What a Pseudomonas AAA ATPase Asks of an Antibody

Target, an AAA ATPase from the Pseudomonas syringae group (possibly one domain of it): MDYRRIRGMDSGQRLAFEELVCQLARREPPAADAEFKRIEGAGGDGGIEAYWLLSDGSEIGYQAKYYLKAGDIDWANIDDSVKRALQSHPSLTKYVVALACDLTDRSGKQGGGRRGWEHWEAHKEKWTSYVPSDQTVEFVPWTASDLTH

Starting antibody, VH and VL, each numbered sequentially along its chain: VH: EVQLQESGPSLVKPSQTLSLTCSVTGDSVTRRQWSWIRKFPGNKLEYMGYIDQYGYTFYHPSLKSRISITRDTSKNQYYLQLNSVTTEDTATYYCARFPYDYWGQGTSVTVSS VL: DIVLTQSPATLSVTPGDSVSLSCRASQSIEDLLHWYQQKSHESPRLLIKYADELESGIPSRFSGSGSGTDFTLSINSVETEDFGMYFCQQVFSSPKTFGGGTKLEIK

The two are predicted to dock like this:
Amino acid sequence: MDYRRIRGMDSGQRLAFEELVCQLARREPPAADAEFKRIEGAGGDGGIEAYWLLSDGSEIGYQAKYYLKAGDIDWANIDDSVKRALQSHPSLTKYVVALACDLTDRSGKQGGGRRGWEHWEAHKEKWTSYVPSDQTVEFVPWTASDLTH
Amino acid sequence: EVQLQESGPSLVKPSQTLSLTCSVTGDSVTRRQWSWIRKFPGNKLEYMGYIDQYGYTFYHPSLKSRISITRDTSKNQYYLQLNSVTTEDTATYYCARFPYDYWGQGTSVTVSS
Amino acid sequence: DIVLTQSPATLSVTPGDSVSLSCRASQSIEDLLHWYQQKSHESPRLLIKYADELESGIPSRFSGSGSGTDFTLSINSVETEDFGMYFCQQVFSSPKTFGGGTKLEIK
């Protein structure tokens, strides 16, 4: 499904993107016995829309961030979501941030392009510093190209 | 308690390779990121690069052609190799753990003929 | 490369004074800036991460502020153990660069 064909008002497009991300996540179980969990309500719990629960108790969480231009990404907003996710889901081992743009996209307020991946790497390092010393979390971007795949 | 200790030669001749070892106790080099940082005469600090928990490396672009950071998980050590040194590489070299909360004591290296 | 300019180069104070150290970036680095203290013959010590997050074990008289290009490290009521060098470091883009340092010395 091409997320760019999602119709509606601006708030409706944001919710439709969240639904698309959750449905794509559900289609890729990490293990045969893993359980998919959807967090009810718009925006989930503020850190995760949905997660896979593995048999060892670990979790893979998914967060949708509806940004159409890489230069318009509000990285502080994503930082806050990561903090909430780590606090609410101490069993996370992987956290997926889905974006409605590619990080190489040159459009937007901050000049976009090559800078998108630099922002991602710098913020991933910051997010890693929030992870407790006895835990490891992989941070993975799902970009527009990944989502249309 | 986490401890880092640098070791290696204090004097290296120009054009040779500088090789330093960081010995780690209280943590594993297979966890976190492990960095090399140097301080030049005149109190200028330079971030050189790191090796992460997966073995992937990052290098300062100006050093990329001559730097190598590696590890030996059985010895719980990681290493700096800097090829083709010049007198401009004279510095105190530190190993450090991300998020830079633990540092080695530093080792002074002079590049001189 | 992102240049960090620290000012003043040297700051002479009496114990008990409150001081502010400046770090200015050549371009926006958001809040991705760390502060370190380095005393003579010691390794750097992380004080503040990400502009305003006090590192565990660091006294509360240290605080950080700023975002974008202008950053400040504040020491409320300097103690004799605080004299030494202070460095800022940006972690926004490669290469991760340091400022030239501010020396805090006894007046």
């Amino acid at each position: 499904m091409d997320y760019r064909r999602i119709r509606g008002m601006d708030s409706g497009q944001r919710l439709a993107f969240e639904e698309l991300v959750c449905q794509l996540a559900r289609r890729e179980p990490p293990a045969a016995d893993a359980e998919f969990k959807r967090i009810e309500g718009a925006g989930g719990d503020g850190g995760i829309e949905a997660y896979w629960l593995l048999s060892d108790g670990s979790e893979i969480g998914y967060q949708a961030k509806y940004y159409l231009k890489a230069g318009d990404i509000d990285w502080a907003n994503i930082d806050d979501s990561v903090k909430r996710a780590l606090q609410s889901h101490p069993s996370l081992t992987k956290y997926v941030v889905a974006l409605a743009c590619d990080l190489t996209d040159r459009s937007g307020k901050q000049g976009g392009g090559r800078r998108g991946w630099e922002h991602w790497e710098a913020h991933k390092e910051k997010w890693t510093s929030y992870v407790p010393s006895d835990q490891t979390v992989e941070f993975v971007p799902w970009t527009a190209s990944d989502l249309t795949h | 308690e986490v401890q880092l200790q640098e070791s290696g030669p204090s004097l290296v001749k120009p054009s040779q390779t500088l090789s330093l070892t960081c010995s780690v106790t209280g943590d594993s080099v297979t966890r976190r990121q492990w960095s090399w940082i140097r301080k030049f005469p005149g109190n200028k600090l330079e971030y050189m690069g790191y090796i992460d928990q997966y073995g992937y490396t990052f290098y300062h672009p100006s050093l990329k052609s001559r730097i190598s950071i590696t590890r030996d998980t059985s010895k719980n050590q990681y290493y700096l190799q800097l090829n083709s040194v010049t007198t401009e590489d004279t510095a105190t070299y530190y190993c450090a753990r991300f998020p830079y909360d633990y540092w080695g004591q530093g080792t002074s290296v002079t590049v001189s003929s | 490369d992102i240049v960090l300019t620290q000012s003043p180069a040297t700051l002479s104070v009496t114990p008990g004074d409150s001081v502010s150290l400046s770090c200015r970036a050549s371009q926006s680095i958001e809040d991705l800036l760390h502060w370190y203290q380095q005393k003579s013959h010691e390794s750097p010590r992380l004080l503040i991460k990400y502009a305003d997050e006090l590192e565990s074990g660091i006294p509360s008289r240290f605080s950080g502020s700023g975002s974008g290009t202008d950053f400040t490290l504040s020491i409320n009521s300097v103690e004799t153990e605080d004299f030494g060098m202070y460095f800022c470091q940006q972690v926004f883009s490669s290469p991760k660069t340091f400022g030239g340092g501010t020396k805090l010395e006894i007046k």

Nothing here has been measured in a laboratory: the structures are modelled, and each effect is called from how a structure prediction model scores the interface.

1. Would swapping the reference, meaning the best design so far, for the VH F98R mutant improve our predicted hit? F98 sits in CDR-H3, where its ring packs against the target's E125 and S129. No, the prediction is a setback, and the reference stays. The model cannot place R98 with confidence, so there are no new contacts to read. An acidic neighbor like E125 might seem to invite arginine, but a long, charged side chain probably suits this packed spot poorly.

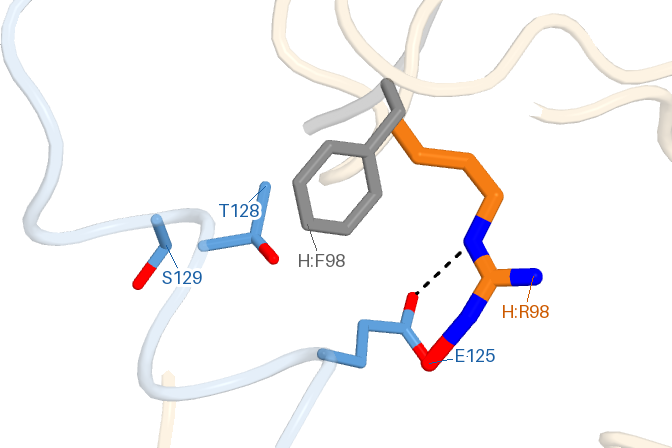
VH F98R, with the old side chain in gray, the new one in orange and the target's E125, T128 and S129 in blue. These views use one predicted model apiece and draw its polar contacts as dashes; only those that persist from model to model count as bonds in the text.

2. Is the VL K96R mutant better, worse or the same as the reference for binding the target? K96, in CDR-L3, forms a salt bridge with the target's E125. Worse, by prediction, so lysine stays. The replacement keeps the positive charge, yet the model gives R96 no reliable position. Charge alone is evidently not enough here; arginine's bulkier head group may fit less well.

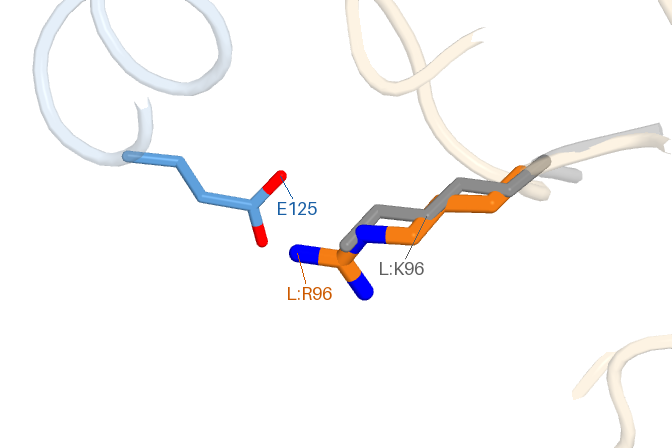
VL K96R laid onto the earlier design's pose, near the target's E125.

3. Does VL E55M damage binding to the target? E55 lies in CDR-L2 and has no lasting contact with the target. It doesn't; predicted binding improves, and this mutant becomes the reference. M55 touches nothing steadily either. Elsewhere, VL K49 gains hydrogen bonds to the target's S129, to both its side chain and its backbone, and VL E53 now packs on Y130. How a replacement at 55 would bring that about, the contacts do not say.

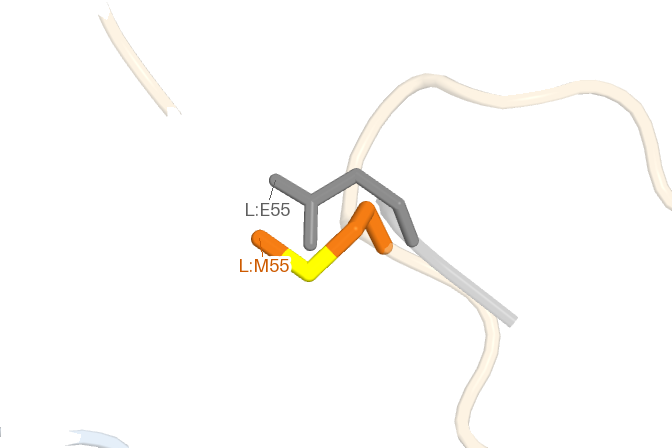
VL E55M, with no target residue close enough to be drawn.

4. Would trading the reference for the VH P99S mutant give a better predicted hit? P99, next to F98 in CDR-H3, packs on the target's S129. No, it is a large predicted setback, and proline is kept. S99 has no trustworthy placement. Serine is smaller and more polar, and it lacks proline's rigidity, so both the packing and the loop's shape may suffer.

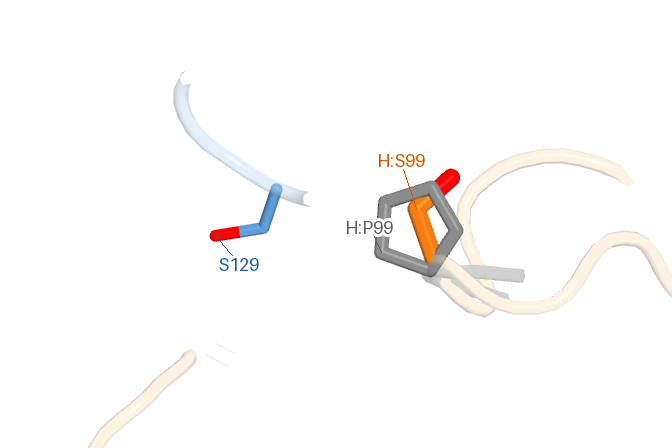
VH P99S, beside the target's S129.

5. How does the VL V91L mutant compare with the reference: better, worse or the same? V91, in CDR-L3, only grazes the target's A122. The same, as far as the prediction can tell, and the reference is not replaced. L91 grazes A122 as before. Around it, contacts trade places: VH R32 gains a hydrogen bond to the backbone of P132, VH Q33 gains one to E125, and VL K49 packs on Y130, while VH F98 loses T128 and VL Y50 loses its hydrogen bond to the backbone of K126. One greasy side chain for another, at a spot with little contact, probably changes little.

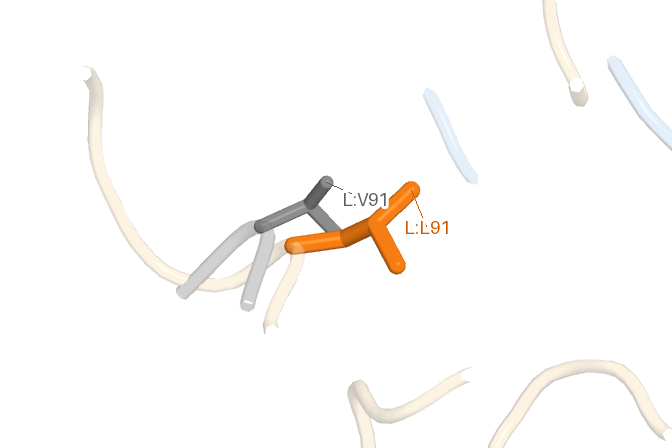
VL V91L, with no target residue close enough to be drawn.

6. Back to CDR-H3: does VH F98N harm binding? In the current reference F98 packs on the target's E125, T128 and S129. It doesn't; predicted binding holds steady, though with no gain the reference keeps its phenylalanine. N98 gives up the packing and makes a hydrogen bond to E125 instead. A small polar group that can bond to E125 seems able to make up for the lost ring, which arginine did not manage.

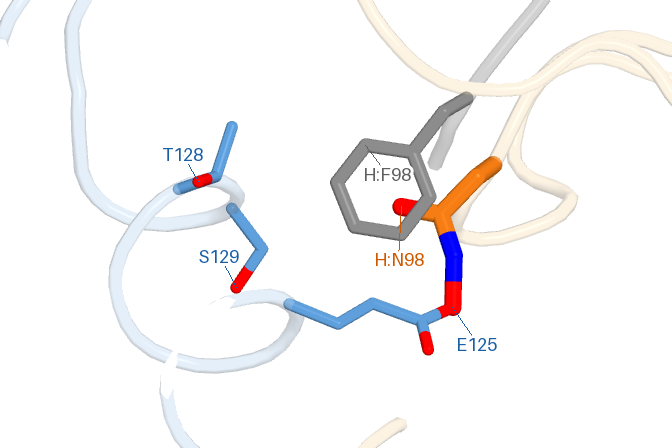
VH F98N, with the target's E125, T128 and S129.

7. Would the VL Y50W mutant be an improvement on the reference? Y50, in CDR-L2, packs on the target's K126 and hydrogen-bonds to its backbone. No, a setback is predicted, and tyrosine remains. W50 packs on K126 and Y130 but makes no hydrogen bond. VH Q33 gains a hydrogen bond to E125 and VL E30 packs on H119, while VL K49 loses both bonds to S129 and VH F98 loses T128. Tryptophan is aromatic too, but it lacks tyrosine's hydroxyl, a likely part of the cost.

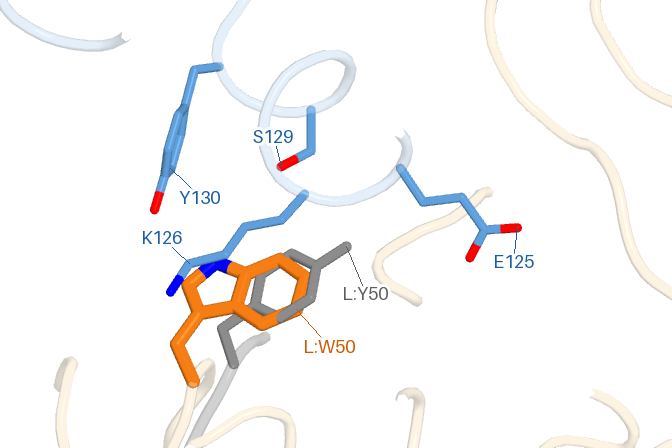
VL Y50W, with the target's E125, K126, S129 and Y130.

8. Better, worse or the same: what becomes of the VL D31N mutant? D31, in CDR-L1, forms a salt bridge with the target's K126. Worse, the model predicts, and aspartate stays. N31 finds no steady partner, the binder shifts on the target, and VH P99 loses its packing on S129. Asparagine is nearly the same size but uncharged, so the missing charge is the natural suspect.

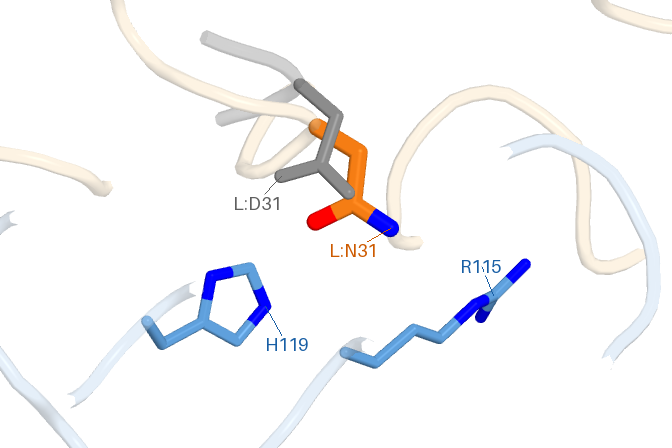
VL D31N in its new pose with the old binder laid on top, near the target's R115 and H119.

9. Does the double mutant VH F98I + VL D31N weaken binding? F98 packs on the target's E125, T128 and S129, and D31 holds its salt bridge with K126. It does, and the predicted loss is large; the reference stands. Neither new side chain is placed with confidence. D31N was already unfavorable alone, but F98I is not tested by itself, so its share is unknown.

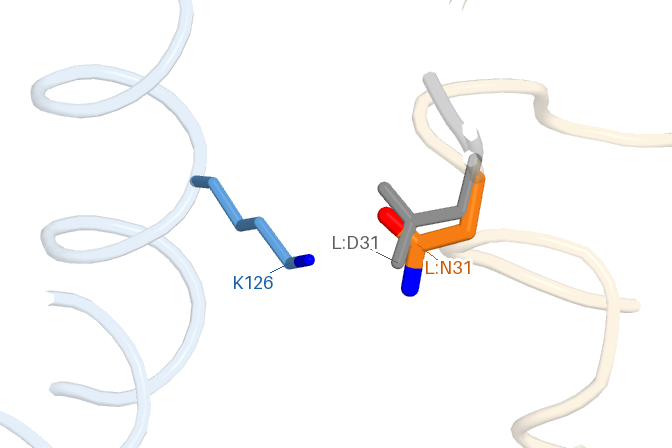
VL D31N from the double mutant, laid onto the earlier design's pose near the target's K126.

10. Would the VL E53W mutant improve our predicted hit? E53, in CDR-L2, forms a salt bridge with the target's K83, and it both hydrogen-bonds to and packs on Y130. No, it is a large predicted setback, and glutamate is kept. W53 packs on R106 instead, and the binder shifts. VH R31 loses its hydrogen bond to the backbone of S133, VH F98 loses T128, and VL E30 loses its bond to H119. Tryptophan has no negative charge to offer K83, which probably matters.

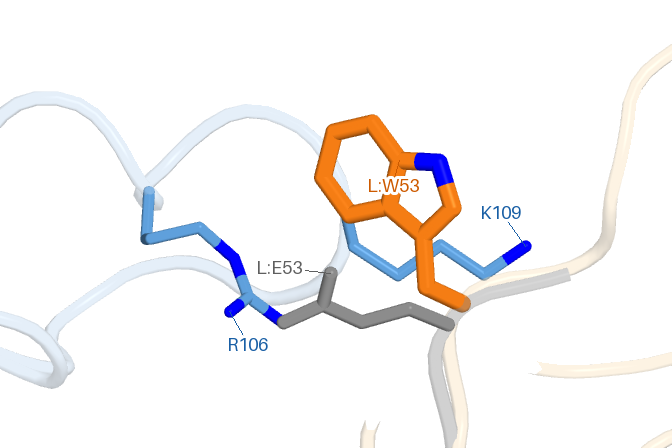
VL E53W in its new pose with the old binder laid on top, near the target's R106 and K109.

11. Is the VL E30D mutant better than the reference, worse, or equal to it? E30, in CDR-L1, hydrogen-bonds to the target's H119 and H123. Better, and by a wide margin in the prediction, so D30 is carried forward. It keeps both hydrogen bonds. VL L32 now packs on A122 and H123, and VH Q33 bonds to E125, while VH F98 loses T128 and VL K49 loses its bonds to S129. Aspartate has the same charge on a shorter side chain, which may let the loop sit more favorably.

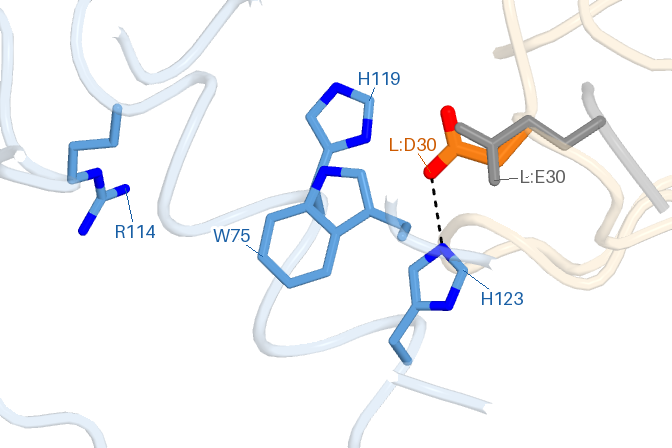
VL E30D, with the target's W75, R114, H119 and H123.

12. Does VL L32D + VL Y50L damage binding? L32 packs on the target's A122, H123 and K126; Y50 packs on K126 and hydrogen-bonds to S129. It does; predicted binding suffers, and the reference is unchanged. D32 hydrogen-bonds to H119, L50 merely brushes G71 and R115, and the binder sits differently. The pair replaces a greasy side chain with a charged one and removes a hydroxyl, but the test cannot say which costs more.

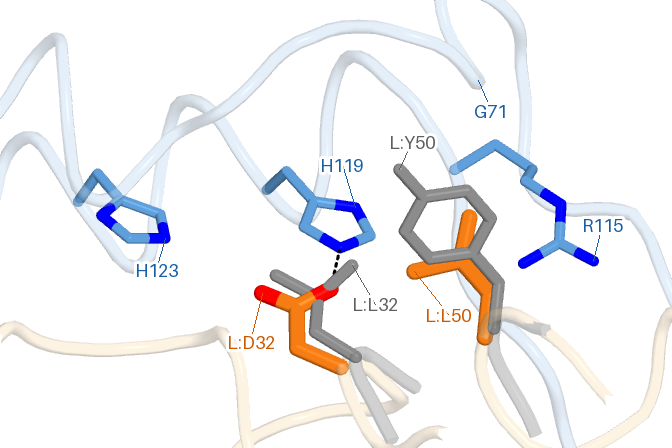
VL L32D + VL Y50L in the new pose with the old binder laid on top, near the target's G71, R115, H119 and H123.

13. Would swapping in the VH Q33K + VL S94D mutant help? Q33, in CDR-H1, hydrogen-bonds to the target's E125; S94, in CDR-L3, has no steady contact. Yes, an improvement is predicted, and both replacements enter the reference. K33 packs on E125 and forms a salt bridge with it, while D94 still touches nothing steadily. VH D27 gains a hydrogen bond to S133, VH R32 one to the backbone of S129, and the backbone of VL S28 one to R114; VH R31 loses its bond to the backbone of S133. Lysine's charge opposite E125 is a plausible source of the gain, but the two replacements are never separated.

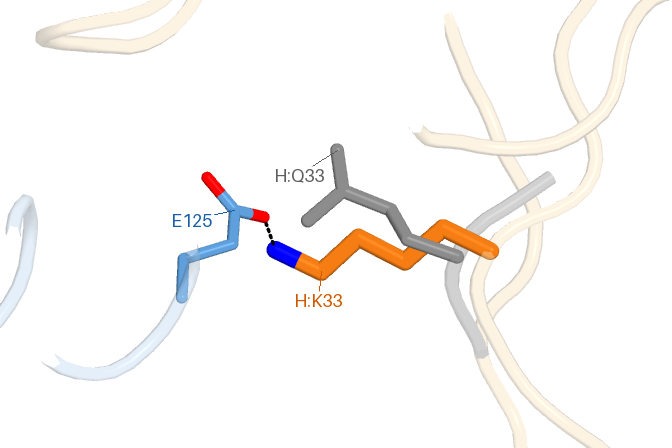
VH Q33K, facing the target's E125.

14. And the VL D30G + VL Y50L mutant: better, worse or the same? D30 hydrogen-bonds to the target's H119 and H123 and packs on H123; Y50 packs on K126 and Y130 and hydrogen-bonds to S129. Far worse, by prediction, and neither is adopted. The model places neither new residue reliably. Glycine has no side chain to reach the histidines and leucine has no hydroxyl, so both may contribute.

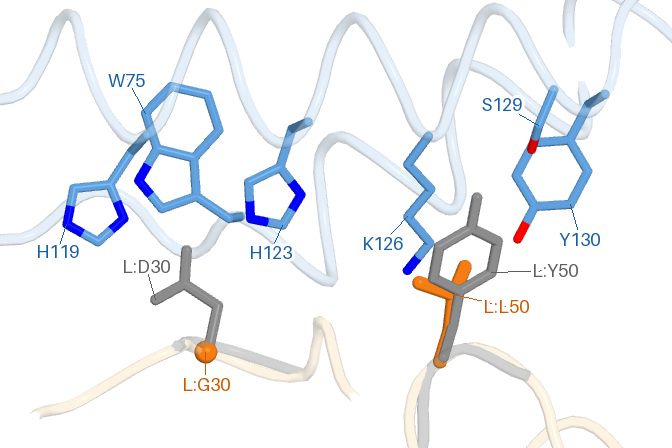
VL D30G + VL Y50L laid onto the earlier design's pose, with the target's W75, H119, H123, K126, S129 and Y130.

15. Does so mild a replacement as VL L32I hurt binding? L32 packs on the target's A122, H123 and K126. It does; predicted binding suffers, and leucine stays. I32 keeps H123 and K126 but loses A122. On VH, D27 loses its bond to S133, R31 its packing on D134, and R32 its bond to the backbone of S129. The two side chains are equally greasy, so the difference in shape is the likelier cause.

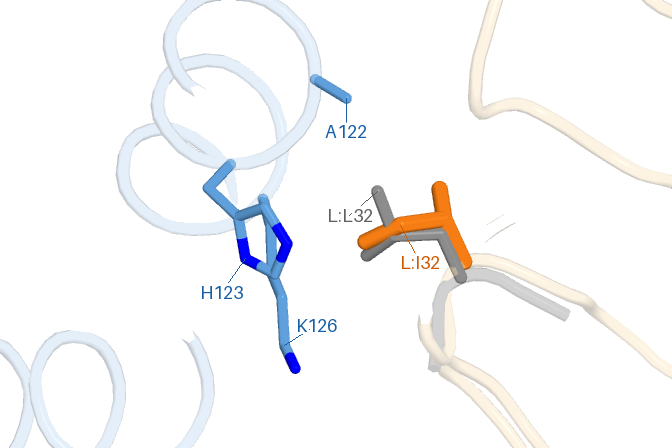
VL L32I, with the target's A122, H123 and K126.

16. Would VH R32L + VL D30E make a better predicted hit? R32, in CDR-H1, packs on the target's S129 and hydrogen-bonds to the backbone of S129 and V131; D30 bonds to H119 and H123 and packs on H123. No, a large setback is predicted, and the reference holds. E30 keeps both hydrogen bonds and packs on both histidines, but L32 on VH barely meets T128. VH D27, R31 and F98 also lose contacts, with S133, D134 and S129 in turn. Leucine cannot form arginine's hydrogen bonds, a likely factor, though the pair is not separated.

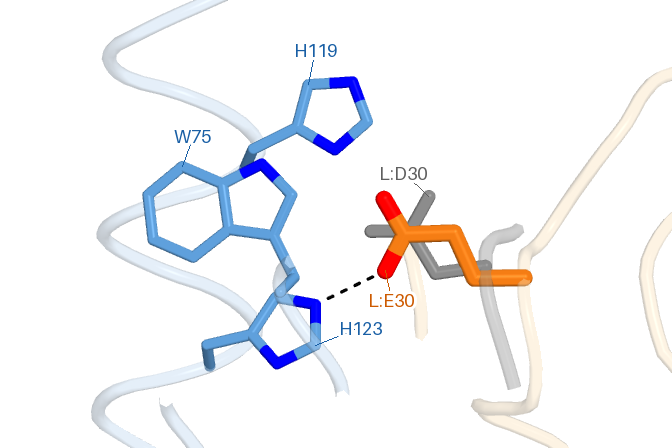
VL D30E from the double mutant, with the target's W75, H119 and H123.

17. Last, is the VL L32F mutant better, worse or the same? L32 still packs on the target's A122, H123 and K126. Far worse, the model predicts, and leucine remains. F32 touches the same three residues. VH R31 gains a hydrogen bond to the backbone of S133, and VH R32 exchanges the backbone of S129 for that of T128; VH D27 loses S133, and the backbone of VL S28 loses R114. The larger ring may crowd its neighbors, though the contacts do not explain so large a drop.

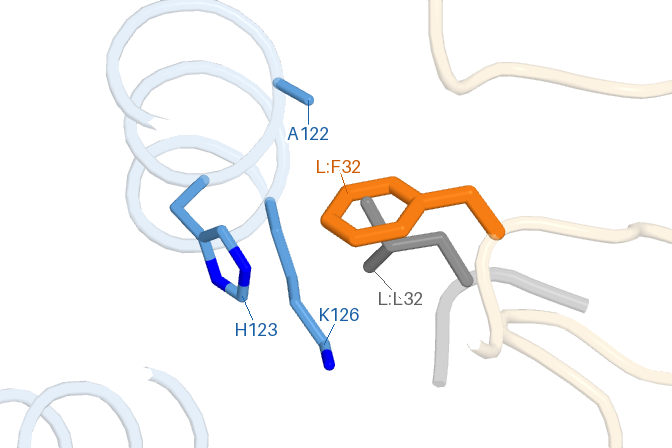
VL L32F, with the target's A122, H123 and K126.

The best design is therefore the reference set in paragraph 13, carrying VL E55M, VL E30D, VH Q33K and VL S94D, and it is predicted to be far better than the start: VH: EVQLQESGPSLVKPSQTLSLTCSVTGDSVTRRKWSWIRKFPGNKLEYMGYIDQYGYTFYHPSLKSRISITRDTSKNQYYLQLNSVTTEDTATYYCARFPYDYWGQGTSVTVSS VL: DIVLTQSPATLSVTPGDSVSLSCRASQSIDDLLHWYQQKSHESPRLLIKYADELMSGIPSRFSGSGSGTDFTLSINSVETEDFGMYFCQQVFSDPKTFGGGTKLEIK

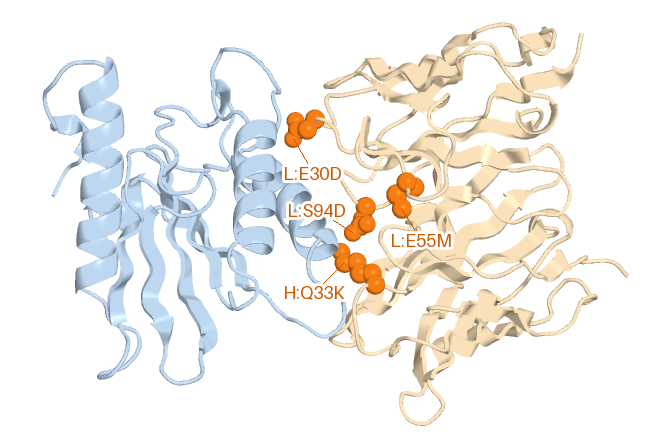
The whole final complex, with the target in pale blue, the binder in pale orange and the side chains that differ from the start as orange spheres.

So what does this target want from a binder? The predictions favor matching its charges. On VL, D31 answers K126, E53 answers K83 and K96 answers E125; neutral replacements at 31 and 53 fare worse, and even arginine fails at 96. On VH, lysine at 33 also faces E125, with its benefit still tied to VL S94D. VL 30 favors a short acid near H119 and H123. VL 32 favors leucine itself, since isoleucine and phenylalanine both lose ground. VL 50 favors tyrosine, which packs and hydrogen-bonds at once. In CDR-H3, proline is favored at VH 99, while VH 98 accepts phenylalanine or asparagine but not arginine. VH R32 looks valuable for its bonds to the target's backbone, though it was changed only alongside VL D30E. What to avoid, on these predictions, is removing a paired charge, adding bulk at VL 32 or VL 53, or assuming that a similar side chain will do the same job.